Single-residue changes in an antibody Fv modelled against a GST N-terminal domain-containing protein

The target was a GST N-terminal domain-containing protein, with the sequence: MKCITIPGKKKTHHVKIYTLSTCGWCKKTKSLLKTLDVEYEYVDVDTLTGEDYRQATKEVKKYNPHRTFPTIVIDNGKHVILGFKDEEIKEKLG

The starting Fv, numbered sequentially along each chain, was: VH: QVQLVQSGAEVKKPGASVKVSCKASGYTLTDYATHWVRQAPGQGLEWMGWIFLRIDYTNYAQKVQGRVTMTADTSTSTAYMDLRSLRSDDTAVYYCARGIGDEDEDVWGQGTTVTVSS VL: DIVMTQTPLSLSVTPGQPASISCKSSQSLDSEFTLILLYWYLQKPGQPPQLLIYEVSNRLSGVPDRFSGSGSGTDFTLKISRVEAEDVGIYYCMQIYETSFTFGQGTKVEIK

Modelled complex:
Amino acid sequence: MKCITIPGKKKTHHVKIYTLSTCGWCKKTKSLLKTLDVEYEYVDVDTLTGEDYRQATKEVKKYNPHRTFPTIVIDNGKHVILGFKDEEIKEKLG
Amino acid sequence: QVQLVQSGAEVKKPGASVKVSCKASGYTLTDYATHWVRQAPGQGLEWMGWIFLRIDYTNYAQKVQGRVTMTADTSTSTAYMDLRSLRSDDTAVYYCARGIGDEDEDVWGQGTTVTVSS
Amino acid sequence: DIVMTQTPLSLSVTPGQPASISCKSSQSLDSEFTLILLYWYLQKPGQPPQLLIYEVSNRLSGVPDRFSGSGSGTDFTLKISRVEAEDVGIYYCMQIYETSFTFGQGTKVEIK
């Protein structure tokens, strides 16, 4: 499964986000992480096919049982933020 | 066979607390969200909150925030809902449910009647 | 918090006739998501609720094709093309928004 890495100066946390390419909240999350200068990787689940799609969906449900987007996974699941929670994102990653 | 079995009916006085149990069988409790939903007599369904142990997550409905605690005991595969400072309008059937809305995971318990009366 | 409003609150139907239930959200459900997280439940007398329709229009396995869901934005509809005696109960719409869940107030369906 391919993840896209967006570079940033803040690398204190490993940040992986599961997103949809057309999701407004997902776009806001990517924009906020960019503004905070946080390095993160993402996968737009809606762009995946076959086994990659199945694997990504299974990974999302591991952290978010209702498969809403974005799903923000910090430090391999030590912290998880469900949805665009701008105050929570700034507090944890800011 | 996936099944949720809830504790029996409760009668309480105003100001008391109630703790309803929900025993899960046929699956690993930590792998799924557990919700609590109540229904007052003659009224609609009211979502109260959910717990997901894999990530230590709870989210409570605003109306019951501060009075409710949702927990689980993985060794007994049992979820709990504790509602404090009971009022007469807390009289309801309380349901536990797994995976509300999910086409594969949505499973409901049989309900637990809680009556709050003086 | 999103408020879900159902109309009508009660429906008395002659067997074999259609029924239509409206569910209206206080804000659009599709402006920020590609999936519209809108669901329909039936609670038969004396039973817990059971899921019928997920994500607006998808019937759960075993749900008869006389049930159909539709809608977008703020307006959603459940239709029963021909009501049968087993369809009696209270119908709820439900939505998921920002990890919170909201049911409509319910529509009681009875046989005349």

All structures and binding outcomes described here were computed, and none was measured.

1. When heavy-chain A33W was modelled in the starting design, which served as the first template, the predicted complex was destabilized. This CDR-H1 alanine had rested against target P65, whereas the tryptophan variant could not be placed on the target reliably. The space beside the proline was probably too small for an indole ring.

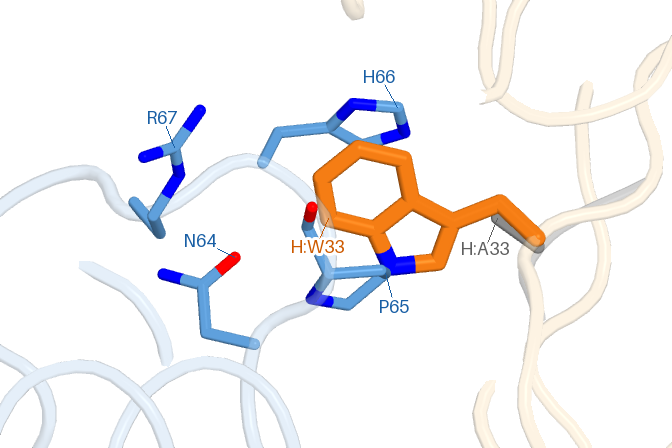
Heavy-chain A33W is shown with the variant laid onto the earlier pose, the old side chain in gray, the new in orange, and target N64, P65, H66 and R67 in blue. Each close-up shows one of several predicted models, with close polar atoms joined by dashes; a bond that most other predictions lack is treated as absent in the text.

2. The light-chain F33V variant was predicted to bind about as tightly as the template. The CDR-L1 phenylalanine had only grazed target W25 and F69, so little was apparently lost when valine made no lasting contact. Light-chain E55 gained a salt bridge to target R67, but the change was not kept.

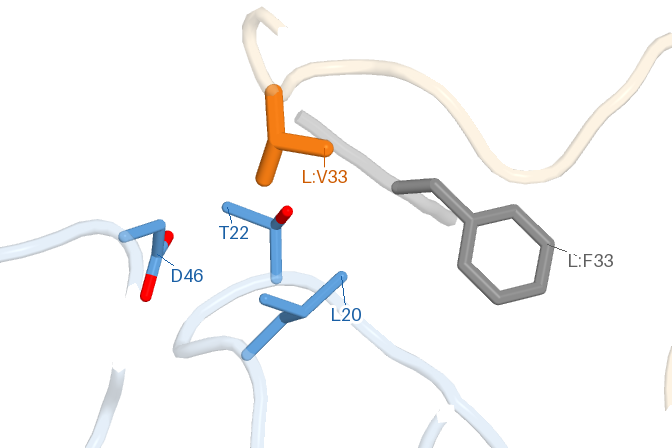
Light-chain F33V is shown near target L20, T22 and D46, with the old binder laid onto the new pose.

3. Predicted binding strength for heavy-chain Y57R was far higher than for the template. In CDR-H2, tyrosine packing against target L82 gave way to a salt bridge between arginine and target E88, and the pose shifted. The hydrogen bond to target H66 passed from heavy-chain H35 to heavy-chain W50, which left target L82. Heavy-chain R54 gained packing against target Y63, but lost its hydrogen bond to the backbone of target K62 and lay near that lysine's like charge. The benefit may have come from the rearrangement as much as from the new charge pair. This variant became the template.

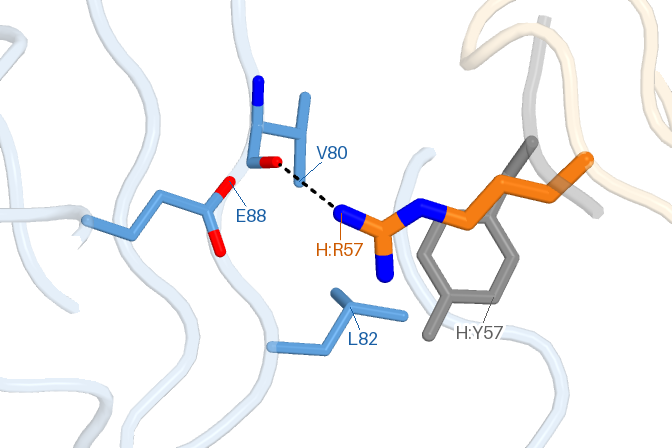
Heavy-chain Y57R is shown with target V80, L82 and E88.

4. Modelling light-chain F33Y left the stability of the complex essentially unaffected. In the new template, phenylalanine lay against target W25 and shared a backbone hydrogen bond with target F69; tyrosine lay against target C23 instead. The exchange appeared roughly even, and phenylalanine was retained.

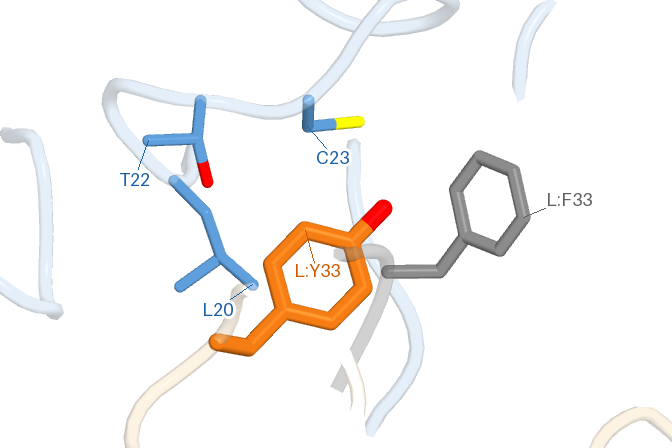
Light-chain F33Y is shown near target L20, T22 and C23, with the old binder laid onto the new pose.

5. The heavy-chain D102E variant was predicted to bind far less tightly than the template. The CDR-H3 aspartate had formed a salt bridge with target K61, while glutamate merely leaned on that lysine and paired with target R67. Heavy-chain E103 and D104 lost their salt bridges to target K61 and K58, and heavy-chain G101 lost its backbone hydrogen bond to target R67. Although the charge was conserved, one extra methylene seemed enough to misalign the loop against this basic surface.

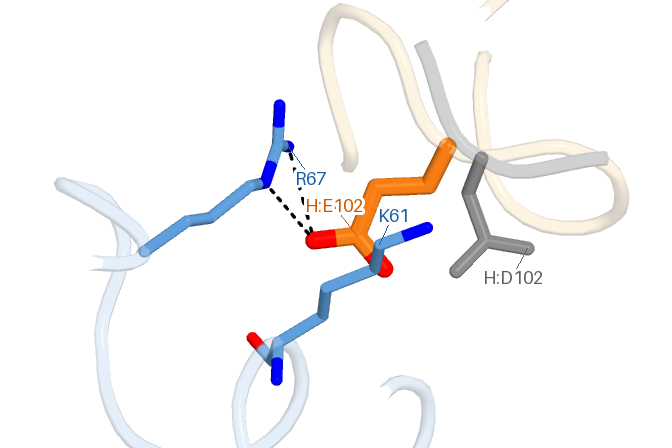
Heavy-chain D102E is shown with target K61 and R67.

6. Computed binding strength for heavy-chain E103Y was far lower than for the template. The CDR-H3 glutamate had paired with target K61, and with tyrosine no dependable arrangement of the complex emerged. Either the lost pairing or the bulky ring could have been responsible.

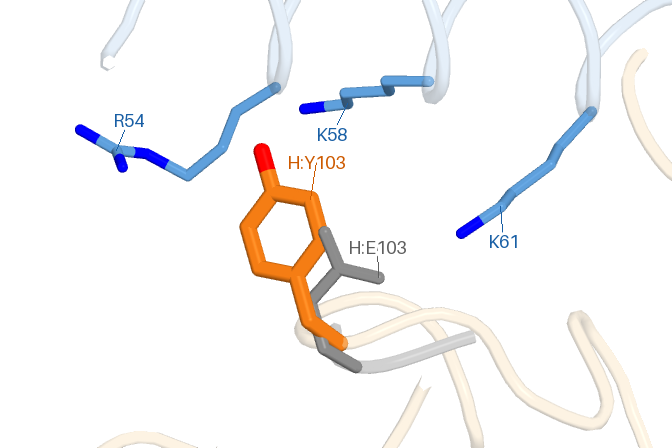
Heavy-chain E103Y is shown with target R54, K58 and K61.

7. With heavy-chain D104N, the modelled complex was destabilized. Aspartate had packed against target K58 and formed a salt bridge with it, whereas asparagine held no persistent contact. The links from heavy-chain G101 to target R67 and from heavy-chain E103 to target K61 also disappeared. Because asparagine is close to aspartate in size, the missing charge was the likely cause.

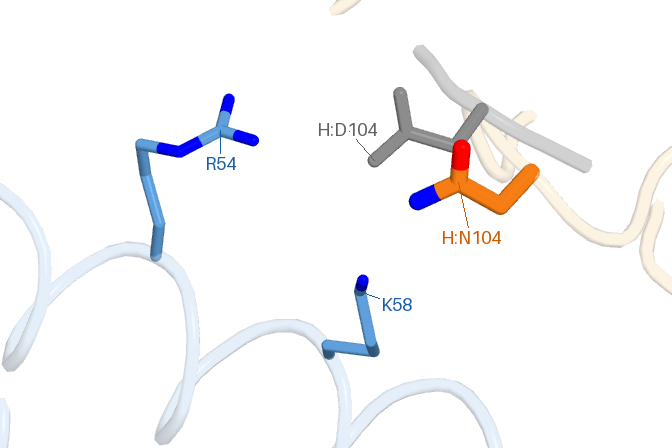
Heavy-chain D104N is shown with target R54 and K58.

8. The light-chain F33I variant was predicted to bind more tightly than the template. Isoleucine gave up the contact with target W25 but preserved the backbone hydrogen bond to target F69, and nearby light-chain L35 settled against target L20. Isoleucine may have seated CDR-L1 better on this hydrophobic patch; the similar valine had brought no gain, though it was smaller and was tried before the pose shifted. The change was carried forward.

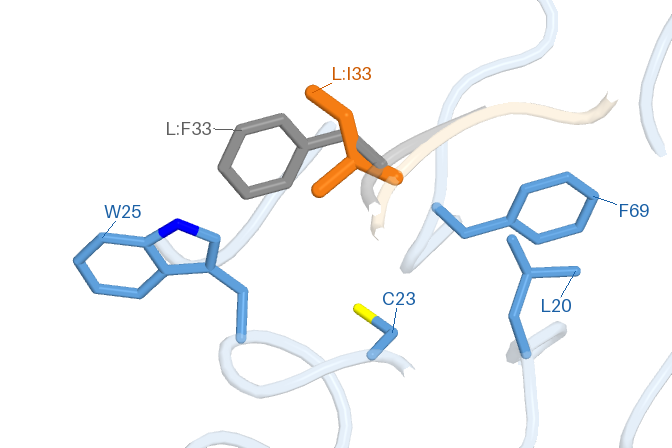
Light-chain F33I is shown with target L20, C23, W25 and F69.

9. Expected binding strength for light-chain E55L fell far below that of the template. The CDR-L2 glutamate had formed a hydrogen bond with target Y53, which a leucine side chain cannot do. That loss was a plausible cause, although the variant's placement was too uncertain to confirm it.

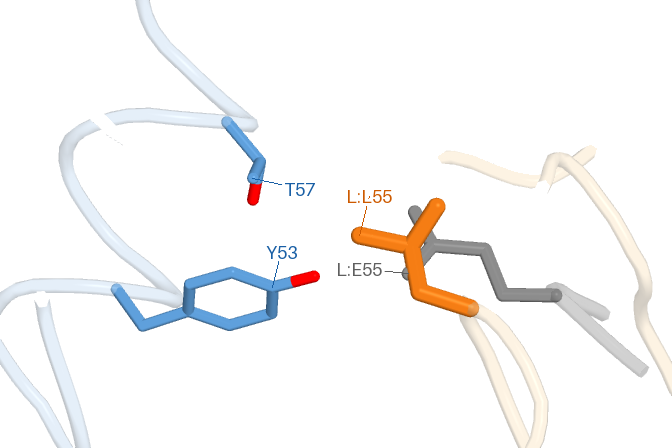
Light-chain E55L is shown with target Y53 and T57.

10. When heavy-chain E105W was modelled, the complex was greatly destabilized. This CDR-H3 glutamate had no stable contact in the template, and the variant gave no trustworthy pose, so the contacts did not explain the result. A large ring may have disturbed the acidic loop.

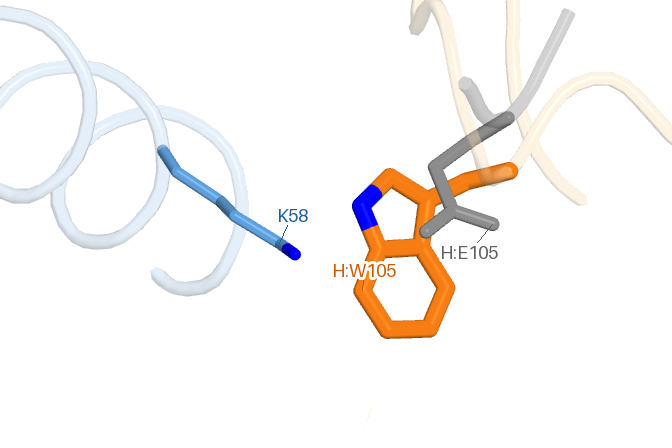
Heavy-chain E105W is shown with target K58.

11. The heavy-chain D102Y variant was predicted to bind much more weakly than the template. Aspartate had by now formed salt bridges with both target K58 and K61, while tyrosine offered only packing against target K61 and R67. Heavy-chain E103 also lost its bridge to target K61, and light-chain L35 left target L20 and F69. Aromatic packing appeared a poor substitute for charge pairing here.

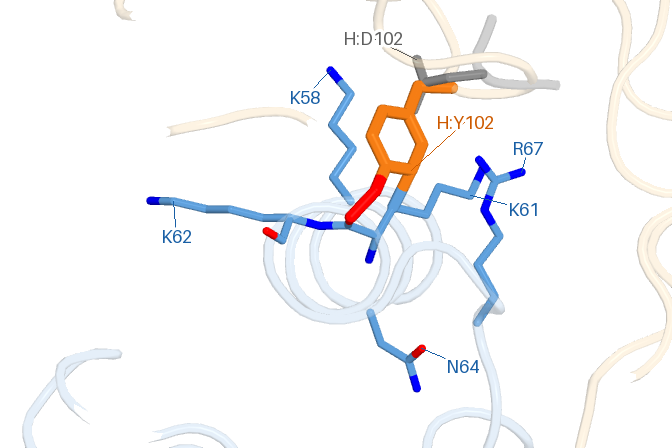
Heavy-chain D102Y is shown with target K58, K61, K62, N64 and R67.

12. Predicted binding strength for light-chain T34Y was lower than for the template. The CDR-L1 threonine had touched target T68, and tyrosine reached target L20, D46 and Y53 instead. Light-chain L35 lost target L20, light-chain I33 lost its backbone bond to target F69, and heavy-chain D102 no longer packed against target K61. The larger residue seemed to make its contacts at the expense of more useful ones.

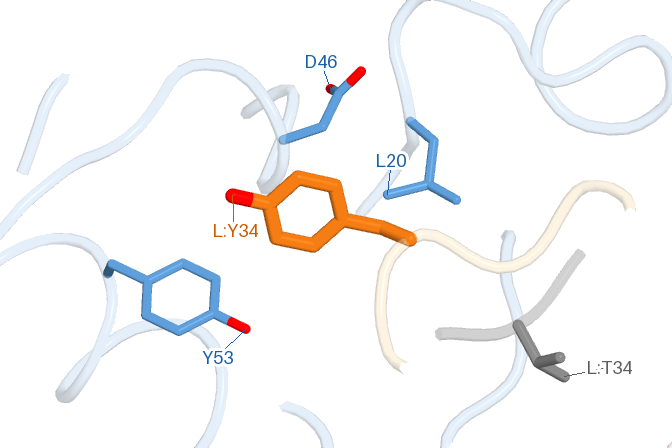
Light-chain T34Y is shown near target L20, D46 and Y53, with the old binder laid onto the new pose.

13. When heavy-chain D102E was modelled on the template that now carried light-chain I33, the complex was strongly destabilized. Salt bridges to target K58 and K61 were traded for one to target R67. Heavy-chain E103 lost its pairing with target K61, and light-chain L35 parted from target L20. As in variant 5, side-chain length appeared to matter as well as charge.

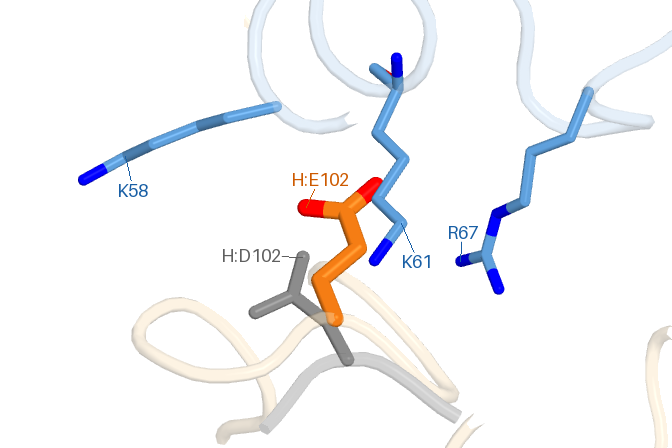
Heavy-chain D102E is shown with target K58, K61 and R67.

14. The heavy-chain F52L variant was computed to bind more tightly than the template. In CDR-H2, leucine kept the contacts with target Y63 and P65 and released target K62. Heavy-chain I55 gained packing against target Y63, heavy-chain R57 a hydrogen bond to the backbone of target V80, and heavy-chain E105 a salt bridge with target K58. Heavy-chain R57 also escaped the like charge of target K85, although light-chain L35 lost target F69. The smaller side chain probably let its neighbours fit more closely, and this variant became the template.

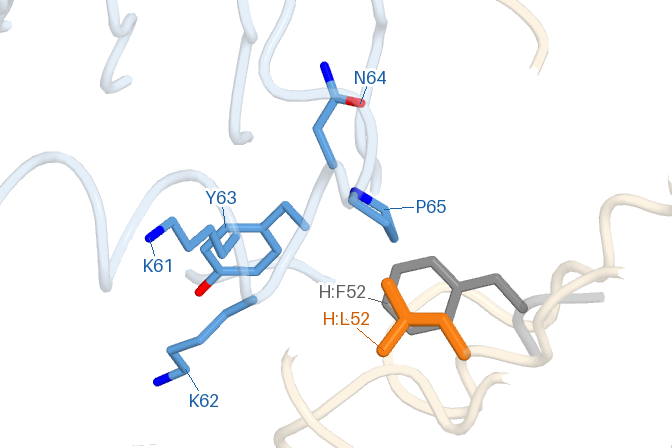
Heavy-chain F52L is shown with target K61, K62, Y63, N64 and P65.

15. Modelled binding strength for light-chain E55A was far lower than for the template. Glutamate had both packed against target Y53 and hydrogen-bonded to it, whereas alanine made no consistent contact. Light-chain E32 also lost its packing against target C23. Alanine presumably lacked both the reach and the polarity needed here.

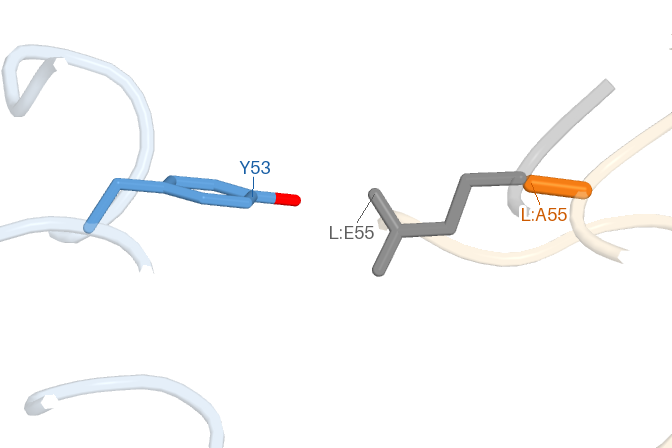
Light-chain E55A is shown with target Y53.

16. The heavy-chain E103K variant was predicted to bind about as tightly as the template and was not adopted. By this stage the glutamate only brushed target R54, and lysine did the same. The tolerated charge reversal suggested that the penalty in variant 6 arose from the ring, or from a salt bridge that this template no longer used.

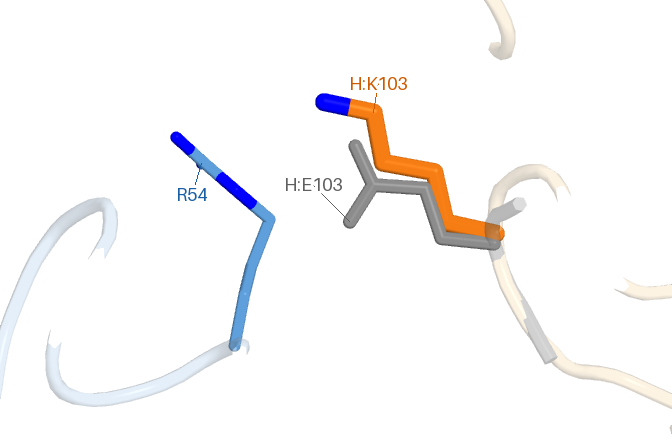
Heavy-chain E103K is shown with target R54.

17. Computed binding strength for light-chain E55I was far below that of the template. Isoleucine scarcely reached target Y53 and could not replace the glutamate's hydrogen bond, and light-chain L35 lost target L20. Together with the leucine and alanine variants, this pointed to a need for a polar partner for the tyrosine hydroxyl.

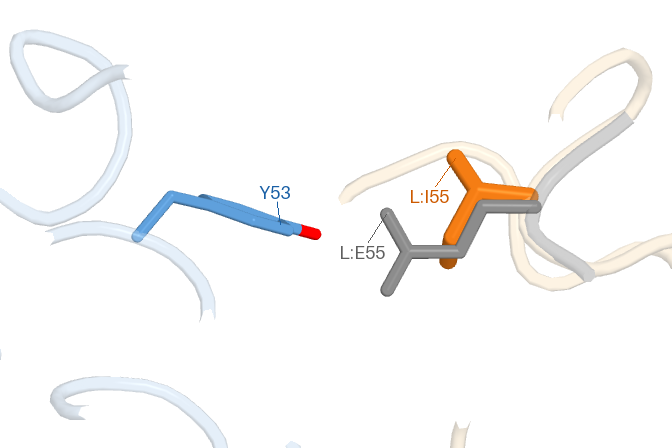
Light-chain E55I is shown with target Y53.

18. When heavy-chain W50L was modelled, the complex was severely destabilized. The CDR-H2 tryptophan had covered target P65 and H66 and hydrogen-bonded to the histidine, while leucine retained only the proline contact. Heavy-chain N59 and light-chain E98 gained contacts with target H66, but light-chain Y97 lost its backbone bond to it. Heavy-chain R57 lost its bond to target V80, and light-chain F101 left target P65. Both the breadth and the polar nitrogen of the indole probably mattered.

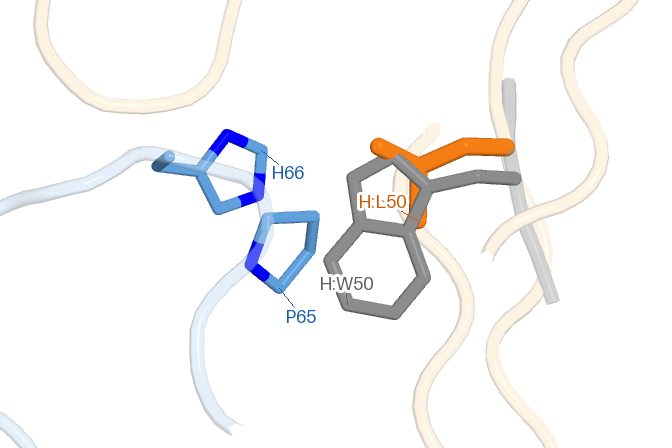
Heavy-chain W50L is shown with target P65 and H66.

The best design was variant 14, which combined heavy-chain Y57R and F52L with light-chain F33I. Its interface was modelled with confidence, and it was predicted to bind far better than the starting Fv. Its sequence was: VH: QVQLVQSGAEVKKPGASVKVSCKASGYTLTDYATHWVRQAPGQGLEWMGWILLRIDRTNYAQKVQGRVTMTADTSTSTAYMDLRSLRSDDTAVYYCARGIGDEDEDVWGQGTTVTVSS VL: DIVMTQTPLSLSVTPGQPASISCKSSQSLDSEITLILLYWYLQKPGQPPQLLIYEVSNRLSGVPDRFSGSGSGTDFTLKISRVEAEDVGIYYCMQIYETSFTFGQGTKVEIK

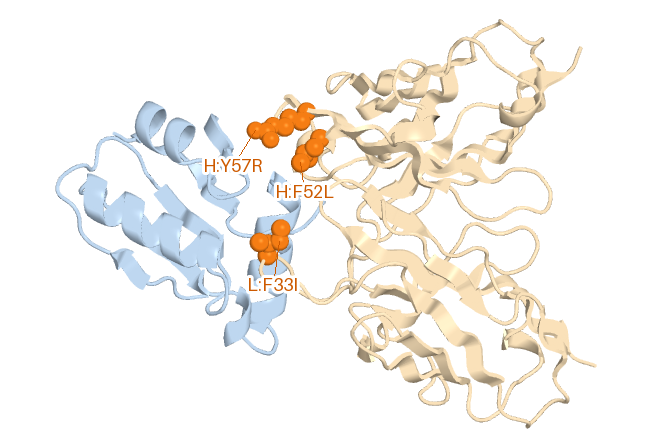
The whole final complex is shown with the target in pale blue, the binder in pale orange, and the side chains that differ from the start as orange spheres.

Around target Y63, P65 and H66, the predictions favored a small residue at heavy-chain position 33, tryptophan at 50 and leucine over phenylalanine at 52. They preferred arginine at heavy-chain 57, which first paired with target E88 and in the final design bonded to the backbone of target V80. Opposite target K58 and K61 they favored an acidic CDR-H3, especially aspartate at heavy-chain 102, with heavy-chain D104 and E105 retained. On the light chain, they favored glutamate at 55 for target Y53 and isoleucine at 33, with its backbone bonded to target F69 and light-chain L35 against target L20. They disfavored large aromatic residues at heavy-chain 33, 102, 103 and 105 and light-chain 34, nonpolar residues at light-chain 55, leucine at heavy-chain 50, and even a slightly longer acid at heavy-chain 102.